Shaping a minibinder against lactoylglutathione lyase

Covering a surface that mixes oily and polar groups is a chemical balancing act: a binder gains by shielding nonpolar side chains from water, but pays for any charge or backbone group it buries without a partner. This mostly loop-built site, on lactoylglutathione lyase from Eubacteriales, poses that problem for a helical binder of 64 residues. All structures and outcomes here come from computer prediction, and none has been checked by experiment.

The target sequence: MKLFKSLFHVSLFCNDVKKSIEFYEKLGFEVLFYLQEKEGDEPWDYYIKVAHGQYIELQPVKGDNPHPHPDTAAYYDNQTAWHFALETEDMAQMIQVLNERGIEVVKSPEPDAERVYSIDDIFLSGDGCYVCWIVDPDGTPIELMEQVGETKQRMYDPA

The starting binder: MRRWTDEEAEAILAEGERLAREGAKNYELNQYLIKALEPYKSPEAFEFFTRELKERVERVRAAQ

Predicted structure:
């Protein structure tokens, strides 16, 4: 018997939660609901639906100590979590739509990475995927992937 | 699962290189590889051929 059913959500602290909501809405997601402690309070948690049973929580930072942007951390430094991935079924369309919506698509999450404007700017990766990246308003890297070849994910975790 | 011979590898890479010389962009080259590698049903084929073709394509484009 499995102890856990699924990965249910990730939670992100946001220096400006309204900017974060706008960013994730441009990816095609929506706020499903929010939590507030009492009437008139700013919600302390916004649930973004990614898919059925899969969410991103956006939580505003509180007080005068904003969440630091990790833009100067070494790329493979000792961070406990550094990115998550979103799978798409049409990378070419996704790149075009994201660019039209003002989301910078890049070849890697490093500062000064080359921009991606179309599928012609990326080469197929060795794991059988198209891969590119975006970075959220607080510096969280997000890997965008489409499985187009014979991937190890499909080999070892078949449908 | 089917391994490739050196002759098969050269045929696949040479054709991809030829397409690049004719001005094929990455999407066309990627679609060519996906189709060419289908018979092998192999993540190892994708690892090998994407690396090797990318190197050839980079050299072709640098020379133009």
């Amino acid at each position: 018997m499995k102890l856990f059913k699924s990965l249910f959500h990730v939670s992100l602290f946001c220096n400006d939660v309204k900017k974060s909501i706008e960013f994730y809405e441009k990816l095609g997601f929506e706020v499903l609901f929010y939590l507030q402690e009492k009437e008139g309070d700013e919600p302390w948690d916004y649930y973004i639906k990614v898919a059925h049973g899969q969410y991103i929580e956006l939580q505003p930072v509180k007080g005068d100590n904003p969440h630091p942007h990790p833009d100067t951390a070494a790329y493979y430094d000792n961070q406990t979590a550094w990115h998550f991935a979103l799978e798409t079924e049409d990378m070419a369309q996704m790149i075009q739509v994201l660019n039209e919506r003002g989301i910078e698509v890049v070849k890697s999450p490093e500062p000064d990475a080359e921009r991606v404007y179309s599928i012609d700017d990326i080469f197929l990766s060795g794991d059988g995927c198209y891969v590119c990246w975006i970075v959220d308003p607080d510096g969280t890297p997000i890997e965008l992937m489409e499985q187009v070849g014979e991937t190890k994910q499909r080999m070892y975790d078949p449908a | 699962m089917r391994r490739w011979t050196d002759e098969e590898a050269e045929a696949i890479l040479a054709e991809g290189e030829r397409l690049a010389r004719e001005g094929a962009k990455n999407y066309e080259l990627n679609q060519y590889l996906i189709k060419a590698l289908e018979p092998y049903k192999s993540p190892e084929a994708f690892e090998f051929f994407t690396r090797e073709l990318k190197e050839r394509v980079e050299r072709v484009r640098a020379a133009q």

Mutations are always in the binder, and residues numbered above 64 always belong to the target. Each variant is built on and compared with the current lead, which at first is the starting binder.

1. What does K25Y do? Lys25, in the loop before the binder's second helix, rests against the target's Asp120. The variant is a far poorer predicted binder. The model cannot place it reliably, so any explanation is tentative, but a bulky, rigid ring may be hard to accommodate beside Asp120.

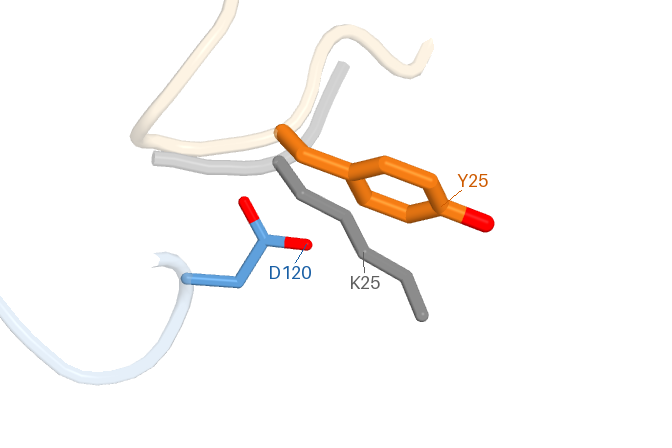
K25Y beside the target's Asp120, with the old side chain in gray, the new one in orange and target residues in blue. In every panel, a dashed line is a polar contact in that particular model; the text counts only contacts that most of the models share.

2. How does E47A fare? Glu47, in the third helix, hydrogen-bonds through its backbone to the backbone of the target's Gly126. The ranking is essentially unchanged, and the current lead stays. Alanine makes the same bond, as expected for a contact that does not use the side chain.

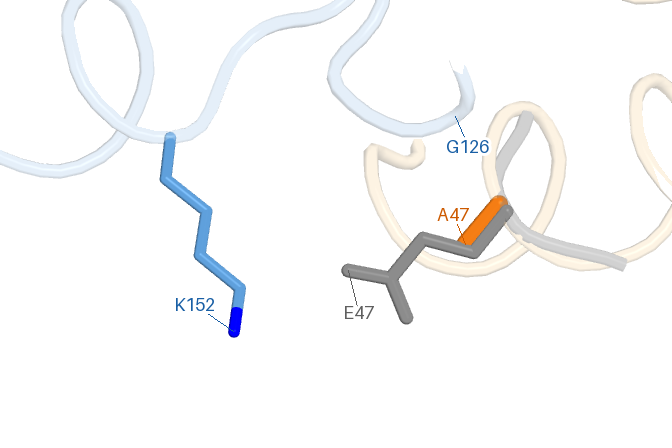
E47A with the target's Gly126 and Lys152.

3. What follows from Y27W? Tyr27, in the second helix, lies against the target's Ile119 and Tyr130, and its backbone hydrogen-bonds to Asp120. The variant ranks worse. No dependable bound structure emerges, though one possibility is that tryptophan's wider ring system fits this spot less well than tyrosine.

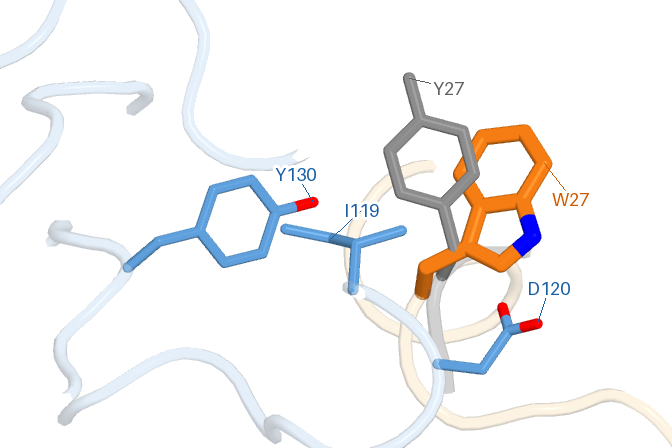
Y27W with the target's Ile119, Asp120 and Tyr130.

4. How does the model respond to N26E? Asn26, in the second helix, hydrogen-bonds to the backbone of the target's Asp120 and touches Asp120, Ile122 and Phe123. The modelled interface deteriorates sharply, and the binder's position becomes uncertain. Glutamate is longer, cannot donate a hydrogen bond as an amide can, and brings negative charge near an aspartate. Any of these could contribute.

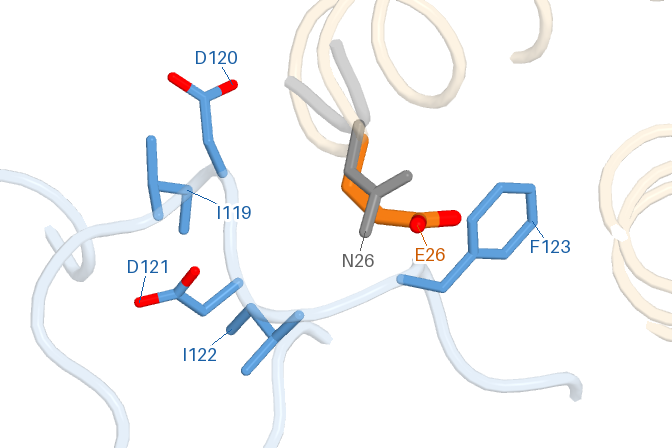
N26E, laid onto the earlier design's pose, with the target's Ile119 through Phe123.

5. What about E47S, at the glutamate whose backbone pairs with the target's Gly126? By the model, this variant is about as likely to bind as the current lead, which is retained. Serine preserves the backbone bond just as alanine does, suggesting that the glutamate side chain adds little here.

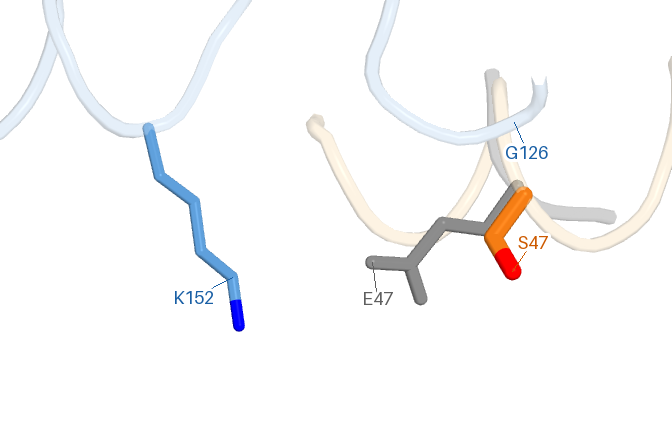
E47S with the target's Gly126 and Lys152.

6. What comes of K41F+T50L? Lys41, in the loop before the third helix, only grazes the target's Glu150, while Thr50, within that helix, sits on Leu124 and Ser125. The pair ranks far worse and gives no trustworthy placement. Leucine may be too long for the space at position 50, or phenylalanine may disturb the loop; the effects cannot be separated.

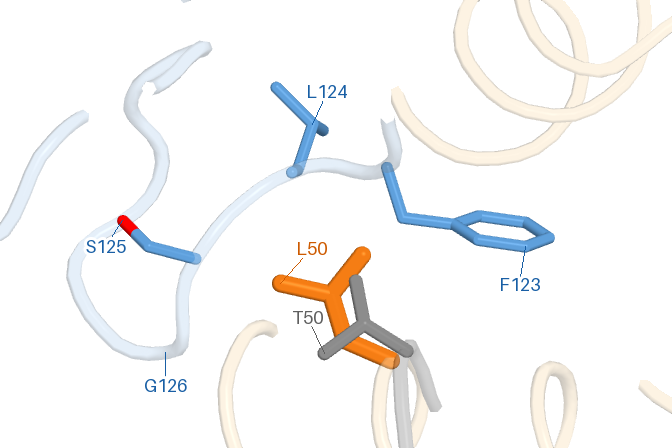
T50L with the target's Phe123, Leu124, Ser125 and Gly126.

7. Where does D6E+K54E rank? Asp6, in the first helix, has no lasting contact with the target, whereas Lys54, in the third, leans on Phe123. The variant is much less likely to bind, by the model, and its docking is uncertain. Position 54 is the likelier cause, since lysine's long hydrocarbon stem and positive charge suit an aromatic ring better than a carboxylate does. Neither mutation is tested alone, however.

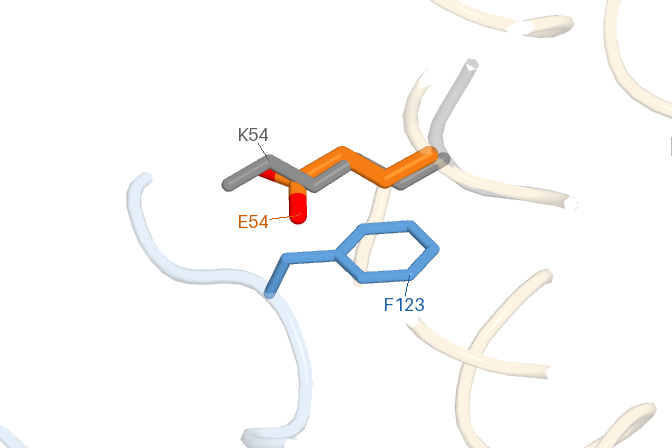
K54E beside the target's Phe123.

8. What is the effect of L29E+K41I? Leu29, in the second helix, presses on the target's Phe123, and Lys41 just brushes Glu150. The result is a much poorer predicted binder with no settled position on the target. Replacing a nonpolar neighbor of Phe123 with a charge is plausibly costly, although the loss of Lys41 could also matter, as in variant 6.

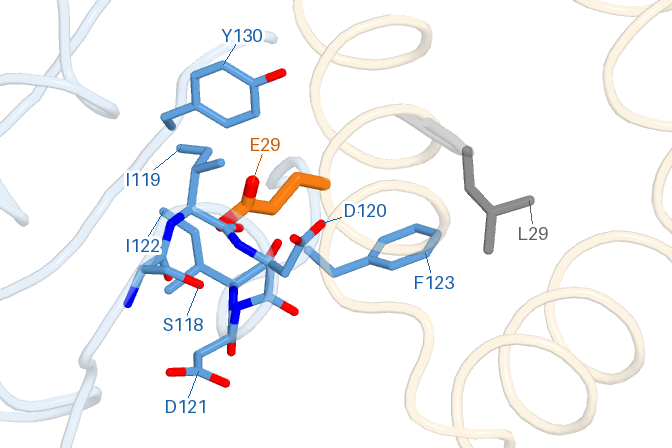
L29E, laid onto the earlier design's pose, with the target's Ser118 through Phe123 and Tyr130.

9. How does N26E+E47R compare? Asn26 bonds to the backbone of the target's Asp120, and the backbone of Glu47 to that of Gly126. This variant ranks far worse and cannot be docked with confidence. N26E does similar damage alone, so it is enough to account for the result, and arginine at position 47 offers no evident rescue.

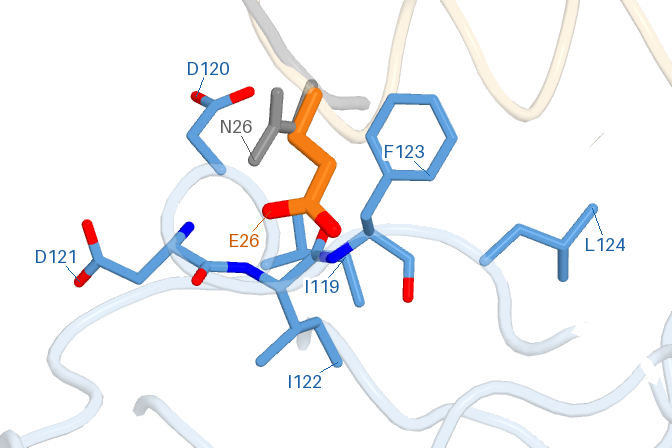
N26E, laid onto the earlier design's pose, with the target's Ile119 through Leu124.

10. What happens with P43T+T50V? Both sites are in the third helix, where Pro43 touches the target's Glu150, Lys152 and Met155, and Thr50 touches Leu124 and Ser125. The modelled interface improves, and this variant becomes the current lead. Thr43 keeps proline's partners and adds Thr151. Val50 extends its reach to Phe123 and Gly126, while the binder's Phe46 loses touch with Gly128. Valine has threonine's shape with a methyl in place of the hydroxyl, which may suit the nonpolar Phe123 and Leu124, but either mutation could be responsible for the gain.

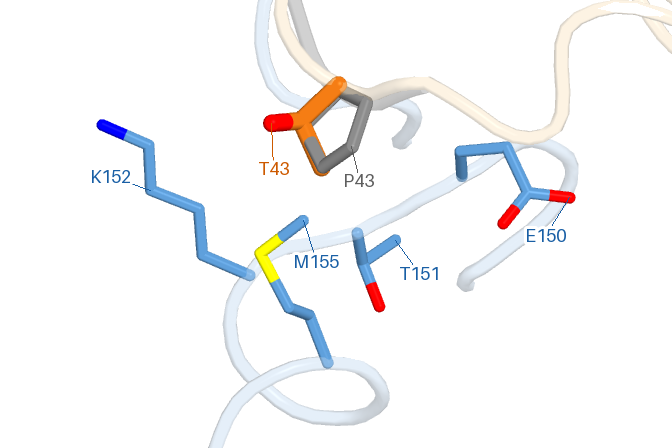
P43T with the target's Glu150, Thr151, Lys152 and Met155.

11. What does I34R+F46L bring? Ile34, in the second helix, meets the target's Val148, and Phe46, in the third, lies across Leu124, Gly149 and Glu150. The variant is a far poorer predicted binder. Arg34 touches Leu124 and Val148, and Leu46 trades all of the ring's partners for Thr151 and Met155. The binder's Thr43 leaves Glu150 and bonds to Tyr156, while hydrogen bonds from Tyr27 to Asp120 and from Gln31 to Tyr130 disappear. The binder seems to shift, perhaps because a charge now faces nonpolar residues, or because leucine cannot fill the ring's place.

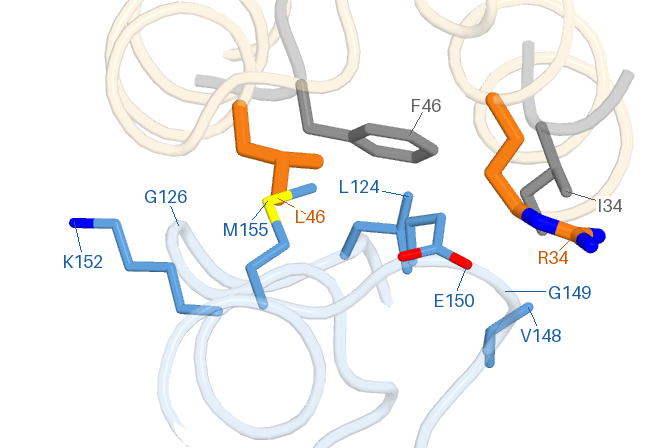
I34R+F46L with the target's Leu124, Gly126, Val148, Gly149, Glu150, Lys152 and Met155.

12. How does K25E+S42Q turn out? Both are loop positions, with Lys25 against the target's Asp120 and Ser42 in faint contact with Glu150. The ranking falls steeply, and the model finds no convincing arrangement. Repulsion between Glu25 and Asp120 is a reasonable guess, but Gln42 may share the blame.

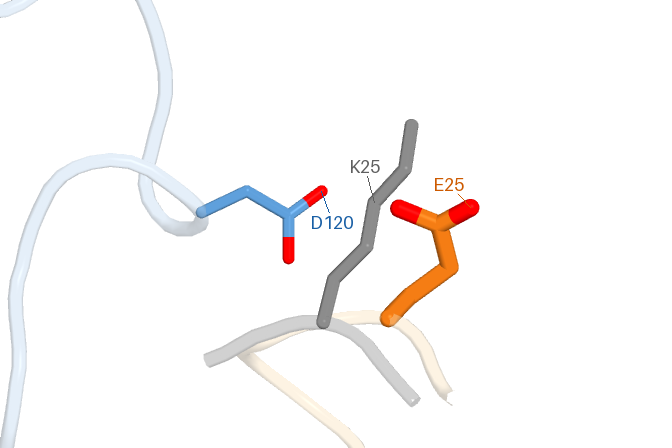
K25E, laid onto the earlier design's pose, beside the target's Asp120.

13. What results from Y27Q+L53Q? Tyr27 contacts the target's Ile119, Asp120 and Tyr130, while Leu53, in the third helix, rests on Phe123. The modelled interface deteriorates greatly. Gln27 retains Ile119 and the backbone bond to Asp120 but loses Tyr130, and Gln53 makes no stable contact. The binder's Val50 also slips off Phe123. Val57 reaches that ring and Asn26 gains hydrogen bonding to Asp120 and Ile122, yet these apparently cannot offset the loss of nonpolar packing.

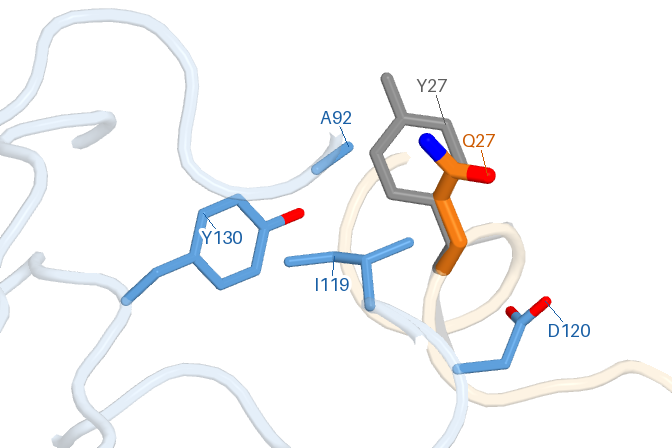
Y27Q with the target's Ala92, Ile119, Asp120 and Tyr130.

14. What does the model make of K25G+F46Y? Lys25 lies against the target's Asp120, and Phe46 covers Leu124, Gly149 and Glu150. This variant is a better predicted binder and takes over as the current lead. Gly25 hardly touches Asp120, but the backbone of neighboring Asn26 now hydrogen-bonds to it. Tyr46 keeps the old ring's contacts and adds Gly128. Glycine may let the loop settle closer, and tyrosine may cover the target's loops more fully, though their shares are unknown. A positive charge at position 25 is evidently not essential.

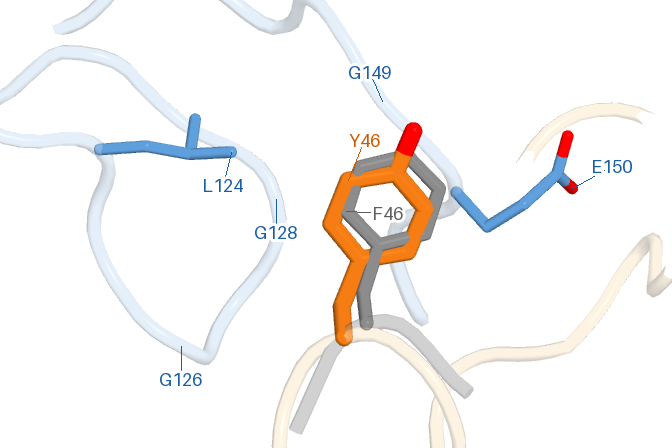
F46Y with the target's Leu124, Gly126, Gly128, Gly149 and Glu150.

15. What changes with L29I, at the leucine that presses on the target's Phe123? The variant ranks better and becomes the current lead. Ile29 still touches Phe123, and the binder's Val57 now joins it. Isoleucine is just as large and similarly nonpolar but branches nearer the backbone, which may let the second and third helices fit more closely around the ring.

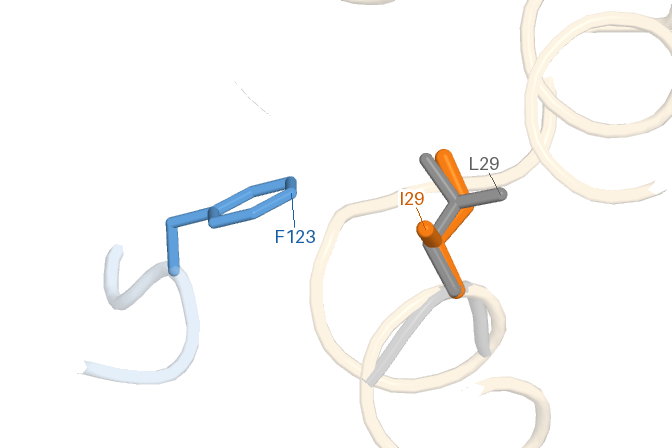
L29I beside the target's Phe123.

16. How does Q31R+S42D perform? Gln31, in the second helix, hydrogen-bonds to the target's Tyr130, and Ser42 skims Glu150. The variant is about equally likely to bind, by the model, so the current lead stands. Arg31 gives up the bond and scarcely reaches Tyr130, while Asp42 remains marginal to Glu150. Both positions appear tolerant, unless their effects cancel.

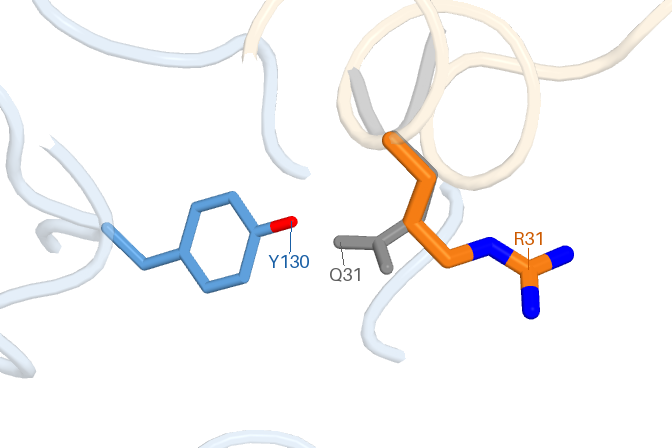
Q31R beside the target's Tyr130.

17. What is the outcome of T43Y+L53Y? Thr43 touches the target's Glu150, Thr151, Lys152 and Met155, while Leu53 now only grazes Phe123. The variant ranks far worse. Tyr43 holds on to just Lys152 and Met155, Tyr53 finds no steady partner, and the binder's Ile29 parts from Phe123. One or both rings may be too bulky to let the third helix seat properly.

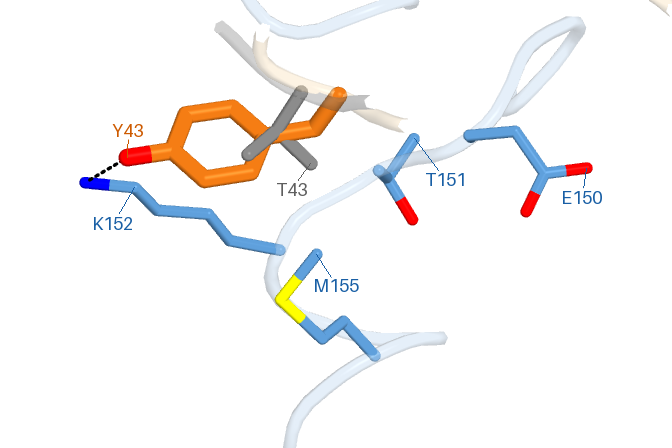
T43Y with the target's Glu150, Thr151, Lys152 and Met155.

18. What does N30I+K54Y do? Asn30, in the second helix, hydrogen-bonds to the backbone of the target's Ile122 and Leu124 and touches Phe123, Leu124 and Tyr130. Lys54 leans on Phe123. The variant is a much poorer predicted binder. Ile30 keeps the packing but not the hydrogen bonds, and Tyr54 still meets Phe123. Elsewhere in the binder, Asn26 gains a bond to Ile122, but Ile29 loses Phe123, Gln31 its bond to Tyr130, and Tyr46 its contact with Gly128. Covering backbone groups without a polar partner is a likely cost, though crowding by Tyr54 may contribute.

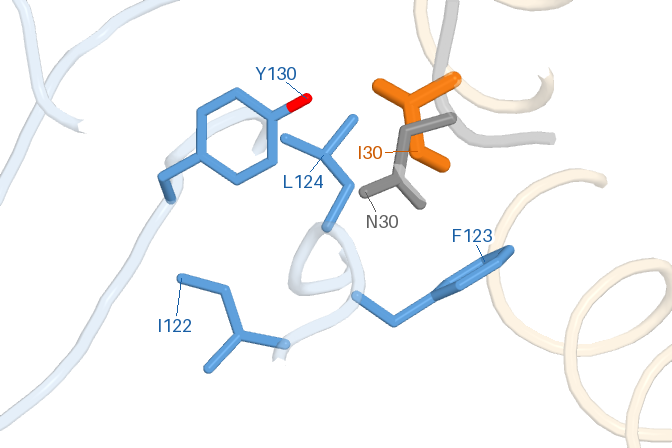
N30I with the target's Ile122, Phe123, Leu124 and Tyr130.

The best design is variant 15, which carries K25G+L29I+P43T+F46Y+T50V and is a far better predicted binder than the start, with a confidently modelled interface.

Its sequence: MRRWTDEEAEAILAEGERLAREGAGNYEINQYLIKALEPYKSTEAYEFFVRELKERVERVRAAQ

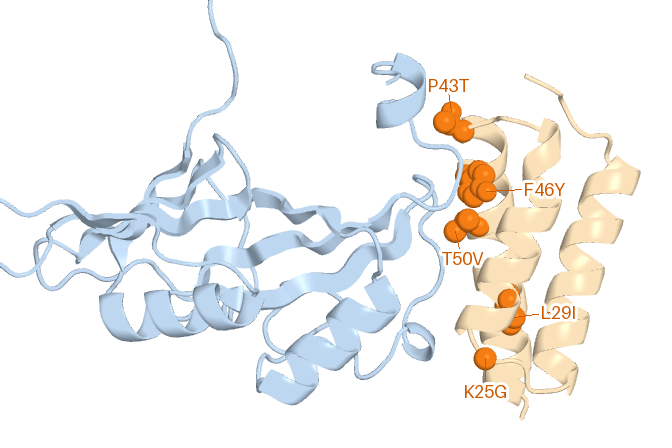
The whole final complex, with the target in pale blue, the binder in pale orange and the side chains that differ from the start as orange spheres.

For this target, the predictions favor a binder that pairs with exposed backbone while fitting nonpolar groups around Phe123 and Leu124. On the second helix, they favor asparagine at positions 26 and 30, bonding to the backbone of Asp120, Ile122 and Leu124. Tyr27 against Ile119 and Ile34 against Val148 complete that face. The target's Phe123 is best served by isoleucine at position 29, supported by Val57 and Lys54.

On the third helix, the favored pattern is a small threonine at 43, an aromatic ring at 46 over Leu124 and the target's glycines, and a compact valine at 50, with glycine at 25 in the earlier loop. These preferences come from paired mutations and are less certain individually. Position 47 contributes mainly through its backbone, although Glu47 also forms a salt bridge with Lys152 in the final model. Positions 31 and 42 appear to allow some freedom.

The predictions argue against glutamate at 26 and larger rings at 25 or 27. With the caution due to paired changes, they also discourage other acids near Asp120 or Phe123, polar replacements for nonpolar contacts, a nonpolar residue at 30, and extra bulk at 43, 50, 53 or 54.